Biochemist: The target is the DNA-binding protein H-NS-like C-terminal domain-containing protein from Thiomonas: MSSYVDLMKQIADLQAQADAMAREEKAAAVLRVKDIMREYGLTLSDLGGMSHASSSRKGVAVPPKYRHPASGALWSGRGQKPRWLREEIAQGRTADEFLIDRVS

The starting antibody Fv, numbered sequentially along each chain, is: VH: EVQLVESGGDLVKPGGSLKLSCAASRFTFSDYIMSWVRQTPDKRLEWVATIDQDGDDQYYPDSVKGRFTISRDNAKNTLYLQMSSLRSEDTAMYYCARSEEGALIYWGQGTSVTVSS VL: DVVMTQTPLSLPVSLGDQASISCRSSQSLLHSNGNNYLHWYLQKPGQSPKVLMYKASIRASGVSDRFSGSGSGTDFTLKISRVEAEDLGVYFCSQSIKTPRTFGAGTKLELK

Predicted complex (target, then binder):
């Protein structure tokens, strides 16, 4: 478990040594992919074979901010709106109605 | 107080086009989902279109999909409805509305569209 | 589409009466977030519709506490505890649980 975080750090560290230029962009892309996978419940087998986990970048997955009550799908608030949220917007609801910590 | 003012309603022939505008004031327009709703001559209400805050996503019922386009210009605080291939059943009073929590919380005064030969 | 059925379609009253309007939906309006997405609008003669109640039981800003909304799922009721002249008009219920958003046919509240 901590090994997934350690592997992501290793990838970031190795890439930092290899190239100071574009590395943070790749870490952000990985985080977006993981957000999508979390949102839709995708696994690597669904994607045809890579295995997976992240918090730095910091390389770090942005923590989920919103949750779909019916499916449990999560969204960080960044990037493309998920399909479940677009369906809610069509009905006149905004993301704010689905904040994970709305009771706080 | 929130203000929504529709304009651009007219008498048009079937197959024609018309663009409606809704001028918004006294609130931060770009924060809100906006909708068009129409009231037909029999007084029934029908949802026509919804657009998200940024204008990236638009939603329509099947009755108008492909013929109507909702858009917004957040710099001008204006909502639009481009109507094309108009039919007699599109005859209605068209209202601009601000959506909150799934409801249409504020409505404009409406603009009248008549489609007739 | 979710069909919204209002009863009665016409409701004659005397001023001071209690009034009750029913709205029934063909599908549950209860969202998985716990809210019922049923809304009430009033259209007074010569005016555009205005929100009266939203999410079944929440009064819109400026709406008298003579109005109350209740119900859940498929059956909803709007009550007016004491009808005043400014309450006259057409009451619409509407759902926003499922696209397309749909409206009831209206209930006309009118003097006897």
């Amino acid at each position: 478990m901590s090994s997934y975080v350690d592997l992501m750090k290793q990838i970031a560290d190795l890439q930092a040594q290899a190239d100071a230029m574009a590395r943070e962009e790749k870490a952000a892309a990985v985080l977006r992919v993981k957000d999508i996978m979390r949102e839709y419940g995708l696994t690597l087998s669904d994607l045809g074979g890579m295995s997976h986990a992240s918090s730095s970048r910091k390389g770090v997955a942005v923590p989920p901010k919103y949750r779909h009550p019916a499916s449990g799908a999560l969204w960080s608030g960044r990037g493309q709106k998920p399909r479940w949220l677009r369906e809610e917007i069509a009905q006149g609801r905004t993301a704010d109605e689905f904040l994970i910590d709305r009771v706080s | 107080e929130v203000q929504l003012v529709e304009s651009g309603g007219d008498l048009v022939k079937p197959g024609g086009s018309l663009k409606l505008s809704c001028a918004a004031s006294r609130f931060t327009f770009s924060d809100y989902i906006m909708s068009w709703v129409r009231q037909t001559p029999d007084k029934r209400l029908e949802w026509v279109a919804t657009i998200d805050q940024d204008g990236d996503d638009q939603y329509y019922p099947d009755s108008v999909k492909g013929r109507f386009t909702i858009s917004r210009d957040n710099a001008k605080n204006t909502l639009y409805l481009q109507m094309s291939s108009l039919r007699s059943e599109d005859t209605a009073m068209y209202y601009c509305a601000r959506s909150e929590e799934g409801a249409l919380i504020y409505w404009g005064q409406g603009t009248s569209v008549t489609v007739s030969s | 589409d979710v069909v919204m059925t209002q009863t009665p379609l016409s409701l004659p009253v005397s001023l001071g009466d209690q009034a009750s309007i029913s709205c029934r939906s063909s599908q549950s309006l209860l969202h998985s977030n716990g809210n019922n997405y049923l809304h009430w609008y009033l259209q007074k003669p010569g005016q555009s519709p205005k929100v009266l109640m939203y999410k079944a039981s929440i009064r819109a800003s400026g709406v008298s506490d003579r109005f109350s909304g209740s119900g859940s799922g498929t059956d909803f009721t709007l009550k007016i505890s004491r009808v005043e002249a400014e309450d006259l008009g057409v009451y619409f219920c509407s759902q926003s649980i499922k696209t397309p958003r749909t409206f009831g046919a209206g209930t006309k509240l009118e003097l006897k």

Structural biologist: Every structure and binding outcome here is predicted rather than measured.

Biochemist: What does heavy D57->Y + heavy G102->S do?

Structural biologist: Heavy D57 rests against target R86, and heavy G102 shares a backbone hydrogen bond with target G92. Computed binding goes up, making this design the incumbent. The tyrosine reaches target K81 too, while the serine adds hydrogen bonds to target R93 and the Q91 backbone. Either gain may outweigh light R101's lost contact with target Q91.

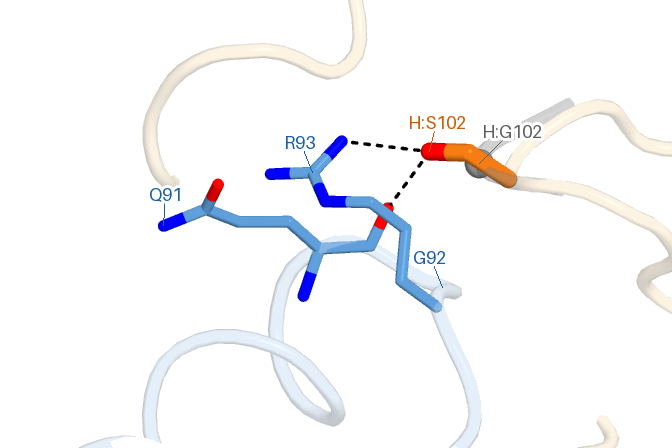
Heavy G102->S, old side chain gray and new orange, with target Q91, G92 and R93 in blue. Throughout, dashed lines are the polar contacts of just the one model drawn; the text goes by what most predictions agree on, which may be fewer bonds.

Biochemist: And heavy Y57->D + light Y37->L?

Structural biologist: Heavy Y57 touches target K81 and R86; light Y37 touches target R93 and hydrogen-bonds to E97. The design underperforms badly in silico, with no reliable placement. Since the starting design accommodates that aspartate, I suspect the loss of the light tyrosine's ring and hydroxyl.

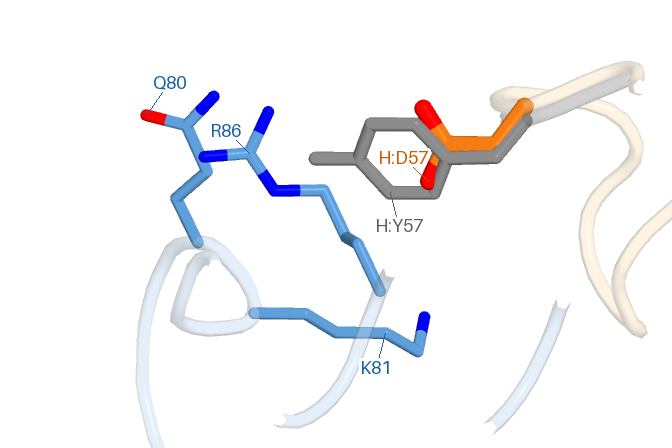
Heavy Y57->D on the incumbent's pose, with target Q80, K81 and R86.

Biochemist: What about heavy I33->T + heavy T50->N + heavy Y59->M?

Structural biologist: Heavy I33 contacts target I89, G92 and T94, and heavy T50 grazes target I89 and A90. Heavy Y59 covers target R86, I89 and A90, hydrogen-bonding to R86's backbone. The combination is predicted to diminish binding. Its pose is uncertain, but more polar side chains may suit hydrophobic target I89 poorly.

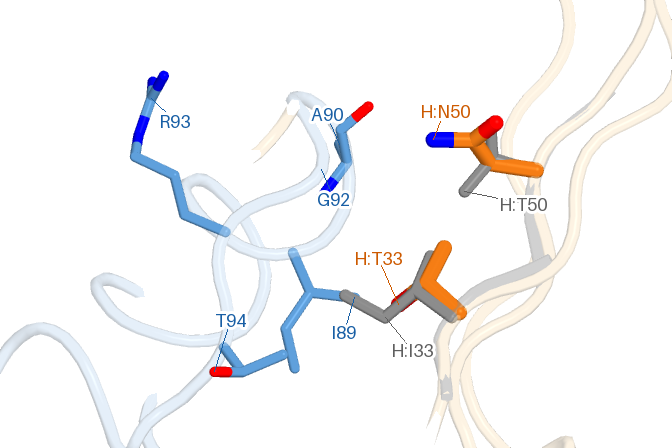
Heavy I33->T + heavy T50->N on the incumbent's pose, near target I89, A90 and T94.

Biochemist: How does heavy Y57->V + heavy Y59->K + heavy S99->K fare?

Structural biologist: The tyrosines span target K81, R86, I89 and A90, while heavy S99 brushes target G92. Computed binding goes down sharply. No dependable pose emerges; plausibly, removing both rings costs packing, and lysine is unwelcome near the target's positive charges.

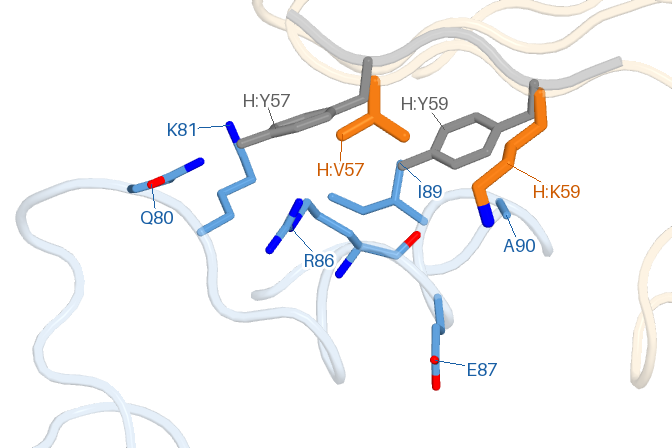
Heavy Y59->K + heavy Y57->V on the incumbent's pose, near target K81, R86 and I89.

Biochemist: And heavy Y57->D + heavy S102->G + light N35->Y?

Structural biologist: Heavy Y57 meets target K81 and R86, heavy S102 bonds to target Q91, G92 and R93, and light N35 has no consistent partner. This underperforms in silico. The reversions surrender their contacts with target K81, Q91 and R93, a likely cause, and the light tyrosine finds nothing steady in return.

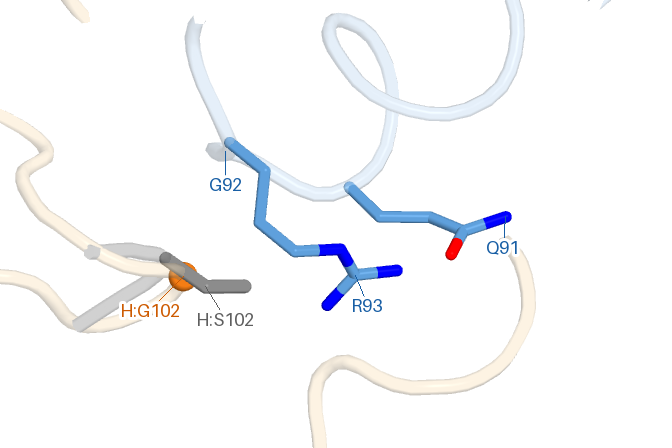
Heavy S102->G with target Q91, G92 and R93, the incumbent overlaid on the new pose.

Biochemist: What happens with heavy Y59->I + heavy E101->R + light S96->M?

Structural biologist: Heavy Y59 lies over target R86, I89 and A90, heavy E101 skims target G92 and E97, and light S96's backbone bonds to target R93. Computed binding goes down. Without a trustworthy pose, the contacts cannot say why.

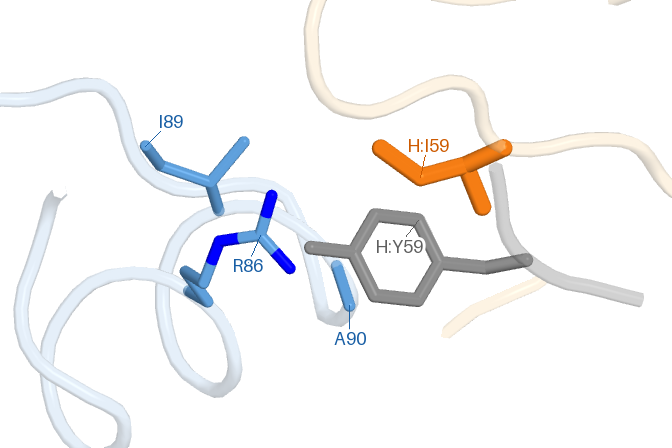
Heavy Y59->I with target R86, I89 and A90.

Biochemist: And heavy S102->V + light S32->G + light S96->K?

Structural biologist: Heavy S102 bonds to target Q91 through R93, light S32 contacts target P69 and A70, and light S96 bonds to target R93. These substitutions are predicted to diminish binding greatly. The geometry is unresolved, but valine lacks serine's hydroxyl, and lysine could repel target R93.

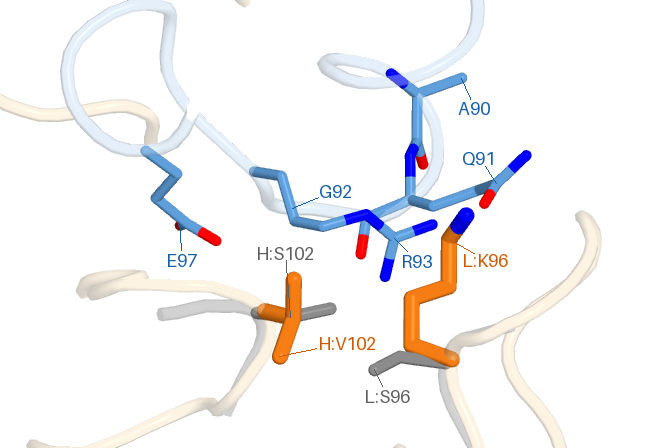
Heavy S102->V + light S96->K on the incumbent's pose, near target Q91, R93 and E97.

Biochemist: What of heavy D52->P + heavy Y59->R + heavy S102->G?

Structural biologist: Heavy D52 forms a salt bridge with target K81, heavy Y59 covers target R86, I89 and A90, and heavy S102 holds target Q91 through R93. The design underperforms severely in silico and has no convincing pose. Losing the acid and hydroxyl, or placing arginine beside target R86, could each contribute.

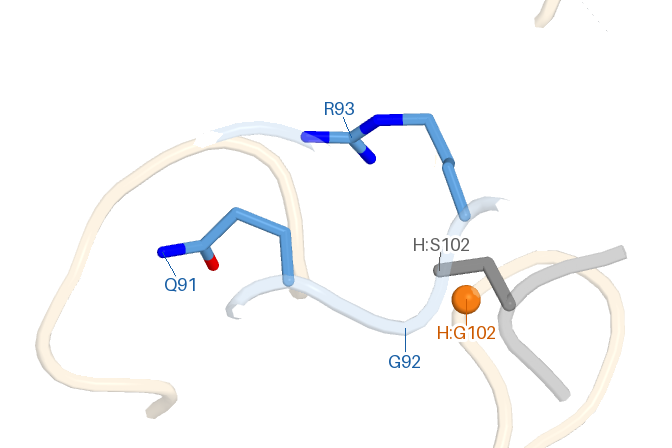
Heavy S102->G with target Q91, G92 and R93.

Biochemist: And heavy T50->V + heavy Y59->V + heavy S102->D?

Structural biologist: Heavy T50 grazes target I89 and A90, which heavy Y59 covers; heavy S102 bonds to target Q91 through R93. Computed binding goes down steeply, leaving the placement unclear. Valine may be too short to replace the ring, and aspartate costly to bury against the target's backbone.

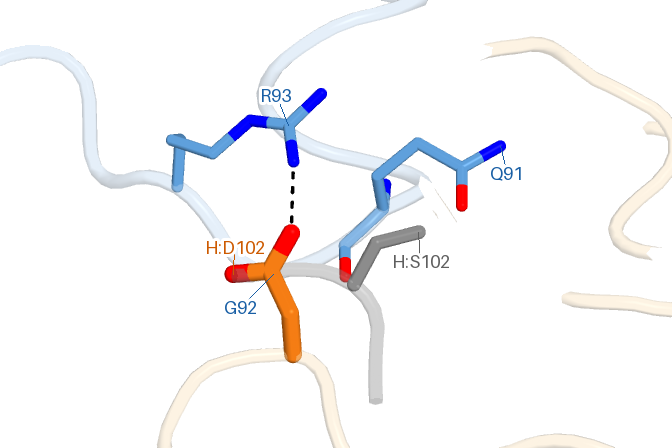
Heavy S102->D with target Q91, G92 and R93.

Biochemist: How about heavy I33->F + heavy S99->A + heavy E101->N?

Structural biologist: Heavy I33 contacts target I89, G92 and T94. Heavy S99 and E101 skim target G92, the glutamate also brushing target E97. This design outperforms in silico and becomes the incumbent. Phenylalanine lies against target I89, T94 and A95, alanine grazes T94, and asparagine's backbone bonds to T94 and D96.

Heavy S102 trades its bond to target Q91 for bonds to T94 and E97. Heavy D54 loses a salt bridge to target K81, and heavy Y59 its hydrogen bond to target R86. The closer hold on target T94 through E97 probably compensates, though no single substitution can be credited.

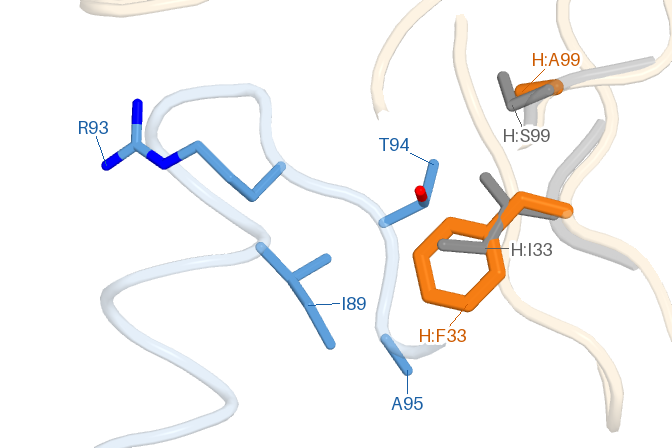
Heavy I33->F + heavy S99->A near target I89, T94 and A95, the earlier binder overlaid on the new pose.

Biochemist: And light N35->H + light S96->E + light K98->Q?

Structural biologist: Light N35 brushes target E97, light S96 touches target G92 and bonds to R93, and light K98 bonds to target Q91. Computed binding goes down. Both bonds, made through the backbone, survive. The cost may be indirect: target E97 loses contacts with heavy S102 and light K55, and heavy E100 nears the like-charged target D96.

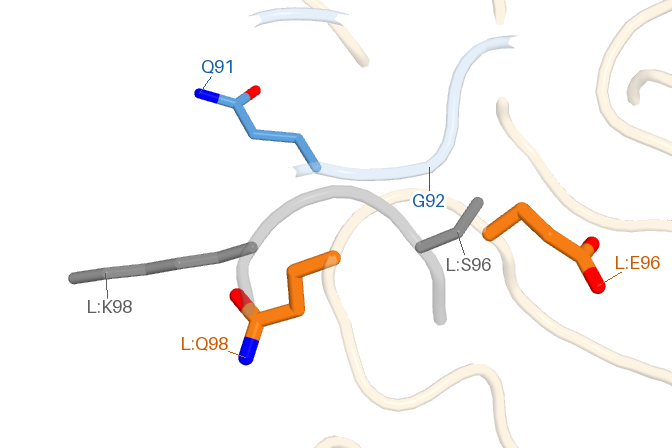
Light S96->E + light K98->Q with target Q91 and G92.

Biochemist: What does heavy E100->Y + heavy S102->D + light K55->I do?

Structural biologist: Heavy E100 skims target T94 and D96, heavy S102 bonds to target T94 and E97, and light K55 forms a salt bridge with that E97. The set is predicted to diminish binding greatly. No pose is reliable, but removing target E97's positive partner while adding an acid beside it looks unfavorable.

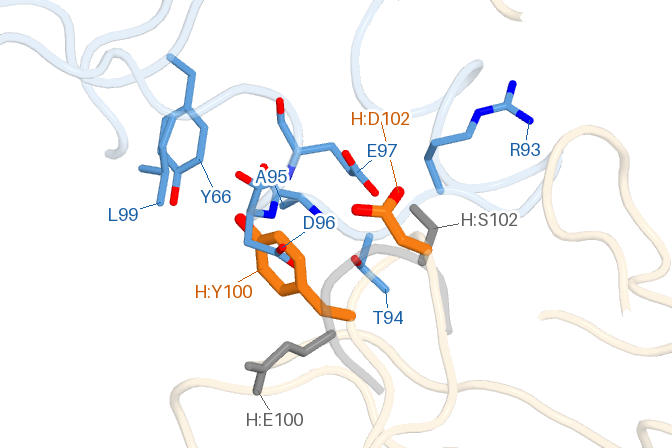
Heavy S102->D + heavy E100->Y on the incumbent's pose, near target T94, D96 and E97.

Biochemist: And heavy Y57->E + heavy Y59->F + light N33->S?

Structural biologist: Heavy Y57 touches target K81 and R86, heavy Y59 target I89 and A90, and light N33 target P69. Together the substitutions are predicted to boost binding, giving a new incumbent. Glutamate retains target R86, the other two keep their partners, and light H31 gains packing against target E88. An acid may complement this basic patch, and heavy Y59's hydroxyl, no longer bonded to the target, seems dispensable.

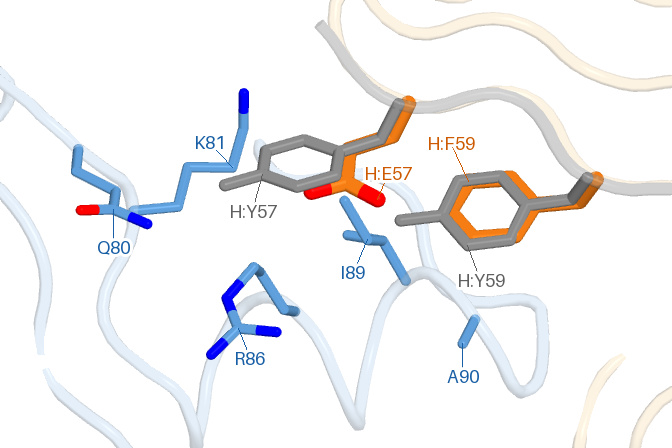
Heavy Y59->F + heavy Y57->E with target K81, R86, I89 and A90.

Biochemist: What about heavy E57->D + heavy N101->E + heavy I105->A?

Structural biologist: Heavy E57 touches target R86, heavy N101 bonds to target T94, D96 and R102, and heavy I105 has no regular partner. Computed binding is essentially unchanged, so the incumbent stays. The aspartate forms a salt bridge with target K81 and the glutamate with target K34, perhaps offset by that glutamate's closeness to acidic target D96 and E97.

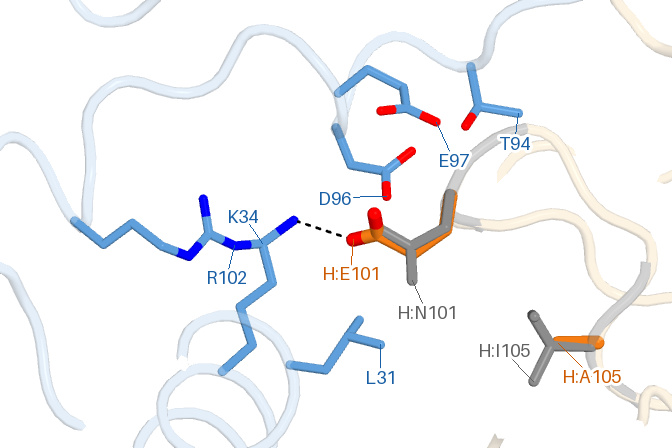
Heavy N101->E + heavy I105->A with target K34, D96 and E97, the incumbent overlaid on the new pose.

Biochemist: And heavy F59->L + heavy A99->L + light N35->F?

Structural biologist: Heavy F59 covers target I89 and A90, heavy A99 grazes target T94, and light N35 brushes target E97. The design roughly ties in silico and is not kept. The leucines pack against the same partners, while phenylalanine finds no steady one. New bonds from heavy D54 to target K81 and light T99 to target A90 may balance heavy N101's lost bond to target T94.

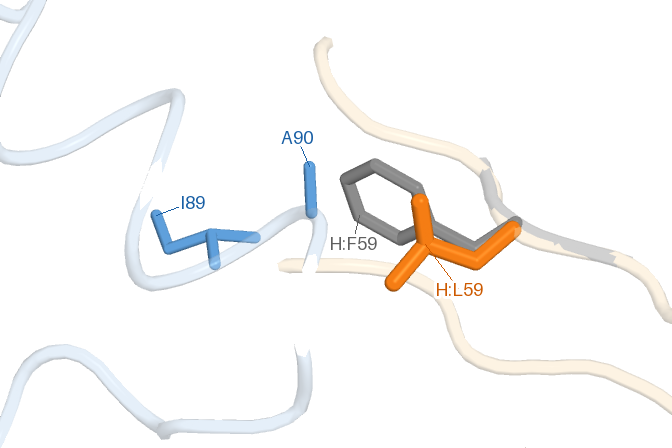
Heavy F59->L with target I89 and A90, the incumbent overlaid on the new pose.

Biochemist: Which design is best overall?

Structural biologist: The incumbent, carrying heavy I33->F + heavy D57->E + heavy Y59->F + heavy S99->A + heavy E101->N + heavy G102->S + light N33->S. It far outperforms the start in silico, with a moderately confident interface: VH: EVQLVESGGDLVKPGGSLKLSCAASRFTFSDYFMSWVRQTPDKRLEWVATIDQDGDEQFYPDSVKGRFTISRDNAKNTLYLQMSSLRSEDTAMYYCARAENSALIYWGQGTSVTVSS VL: DVVMTQTPLSLPVSLGDQASISCRSSQSLLHSSGNNYLHWYLQKPGQSPKVLMYKASIRASGVSDRFSGSGSGTDFTLKISRVEAEDLGVYFCSQSIKTPRTFGAGTKLELK

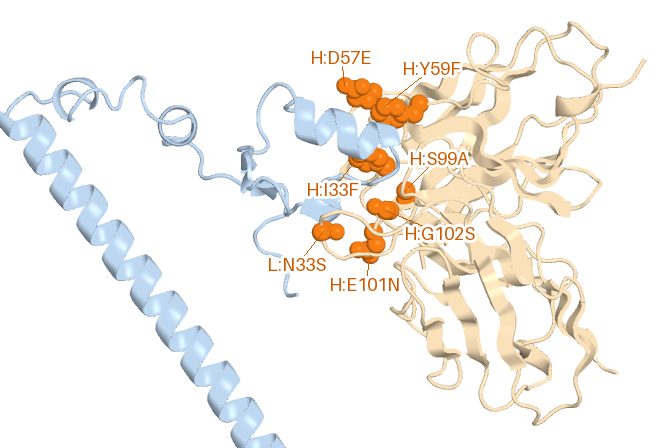
The final complex, target pale blue and binder pale orange, with substituted side chains as orange spheres.

Biochemist: What does this target want from a binder?

Structural biologist: The predictions favor hydrophobic cover around target I89 and A90, with phenylalanine at heavy 33 and phenylalanine or perhaps leucine at heavy 59. Acids at heavy 52 and 57 suit target K81 and R86. Target Q91 through E97 takes a network of hydrogen bonds from neutral heavy N101, small heavy S102 and the backbone of light 96 through 99. Light Y37 and K55 hold target E97, and light H31 holds target E88.

Because the substitutions come in groups, the warnings are inferences: avoid positive charge at heavy 59, aspartate or valine at heavy 102, long side chains at light 96, and removing target E97's partners.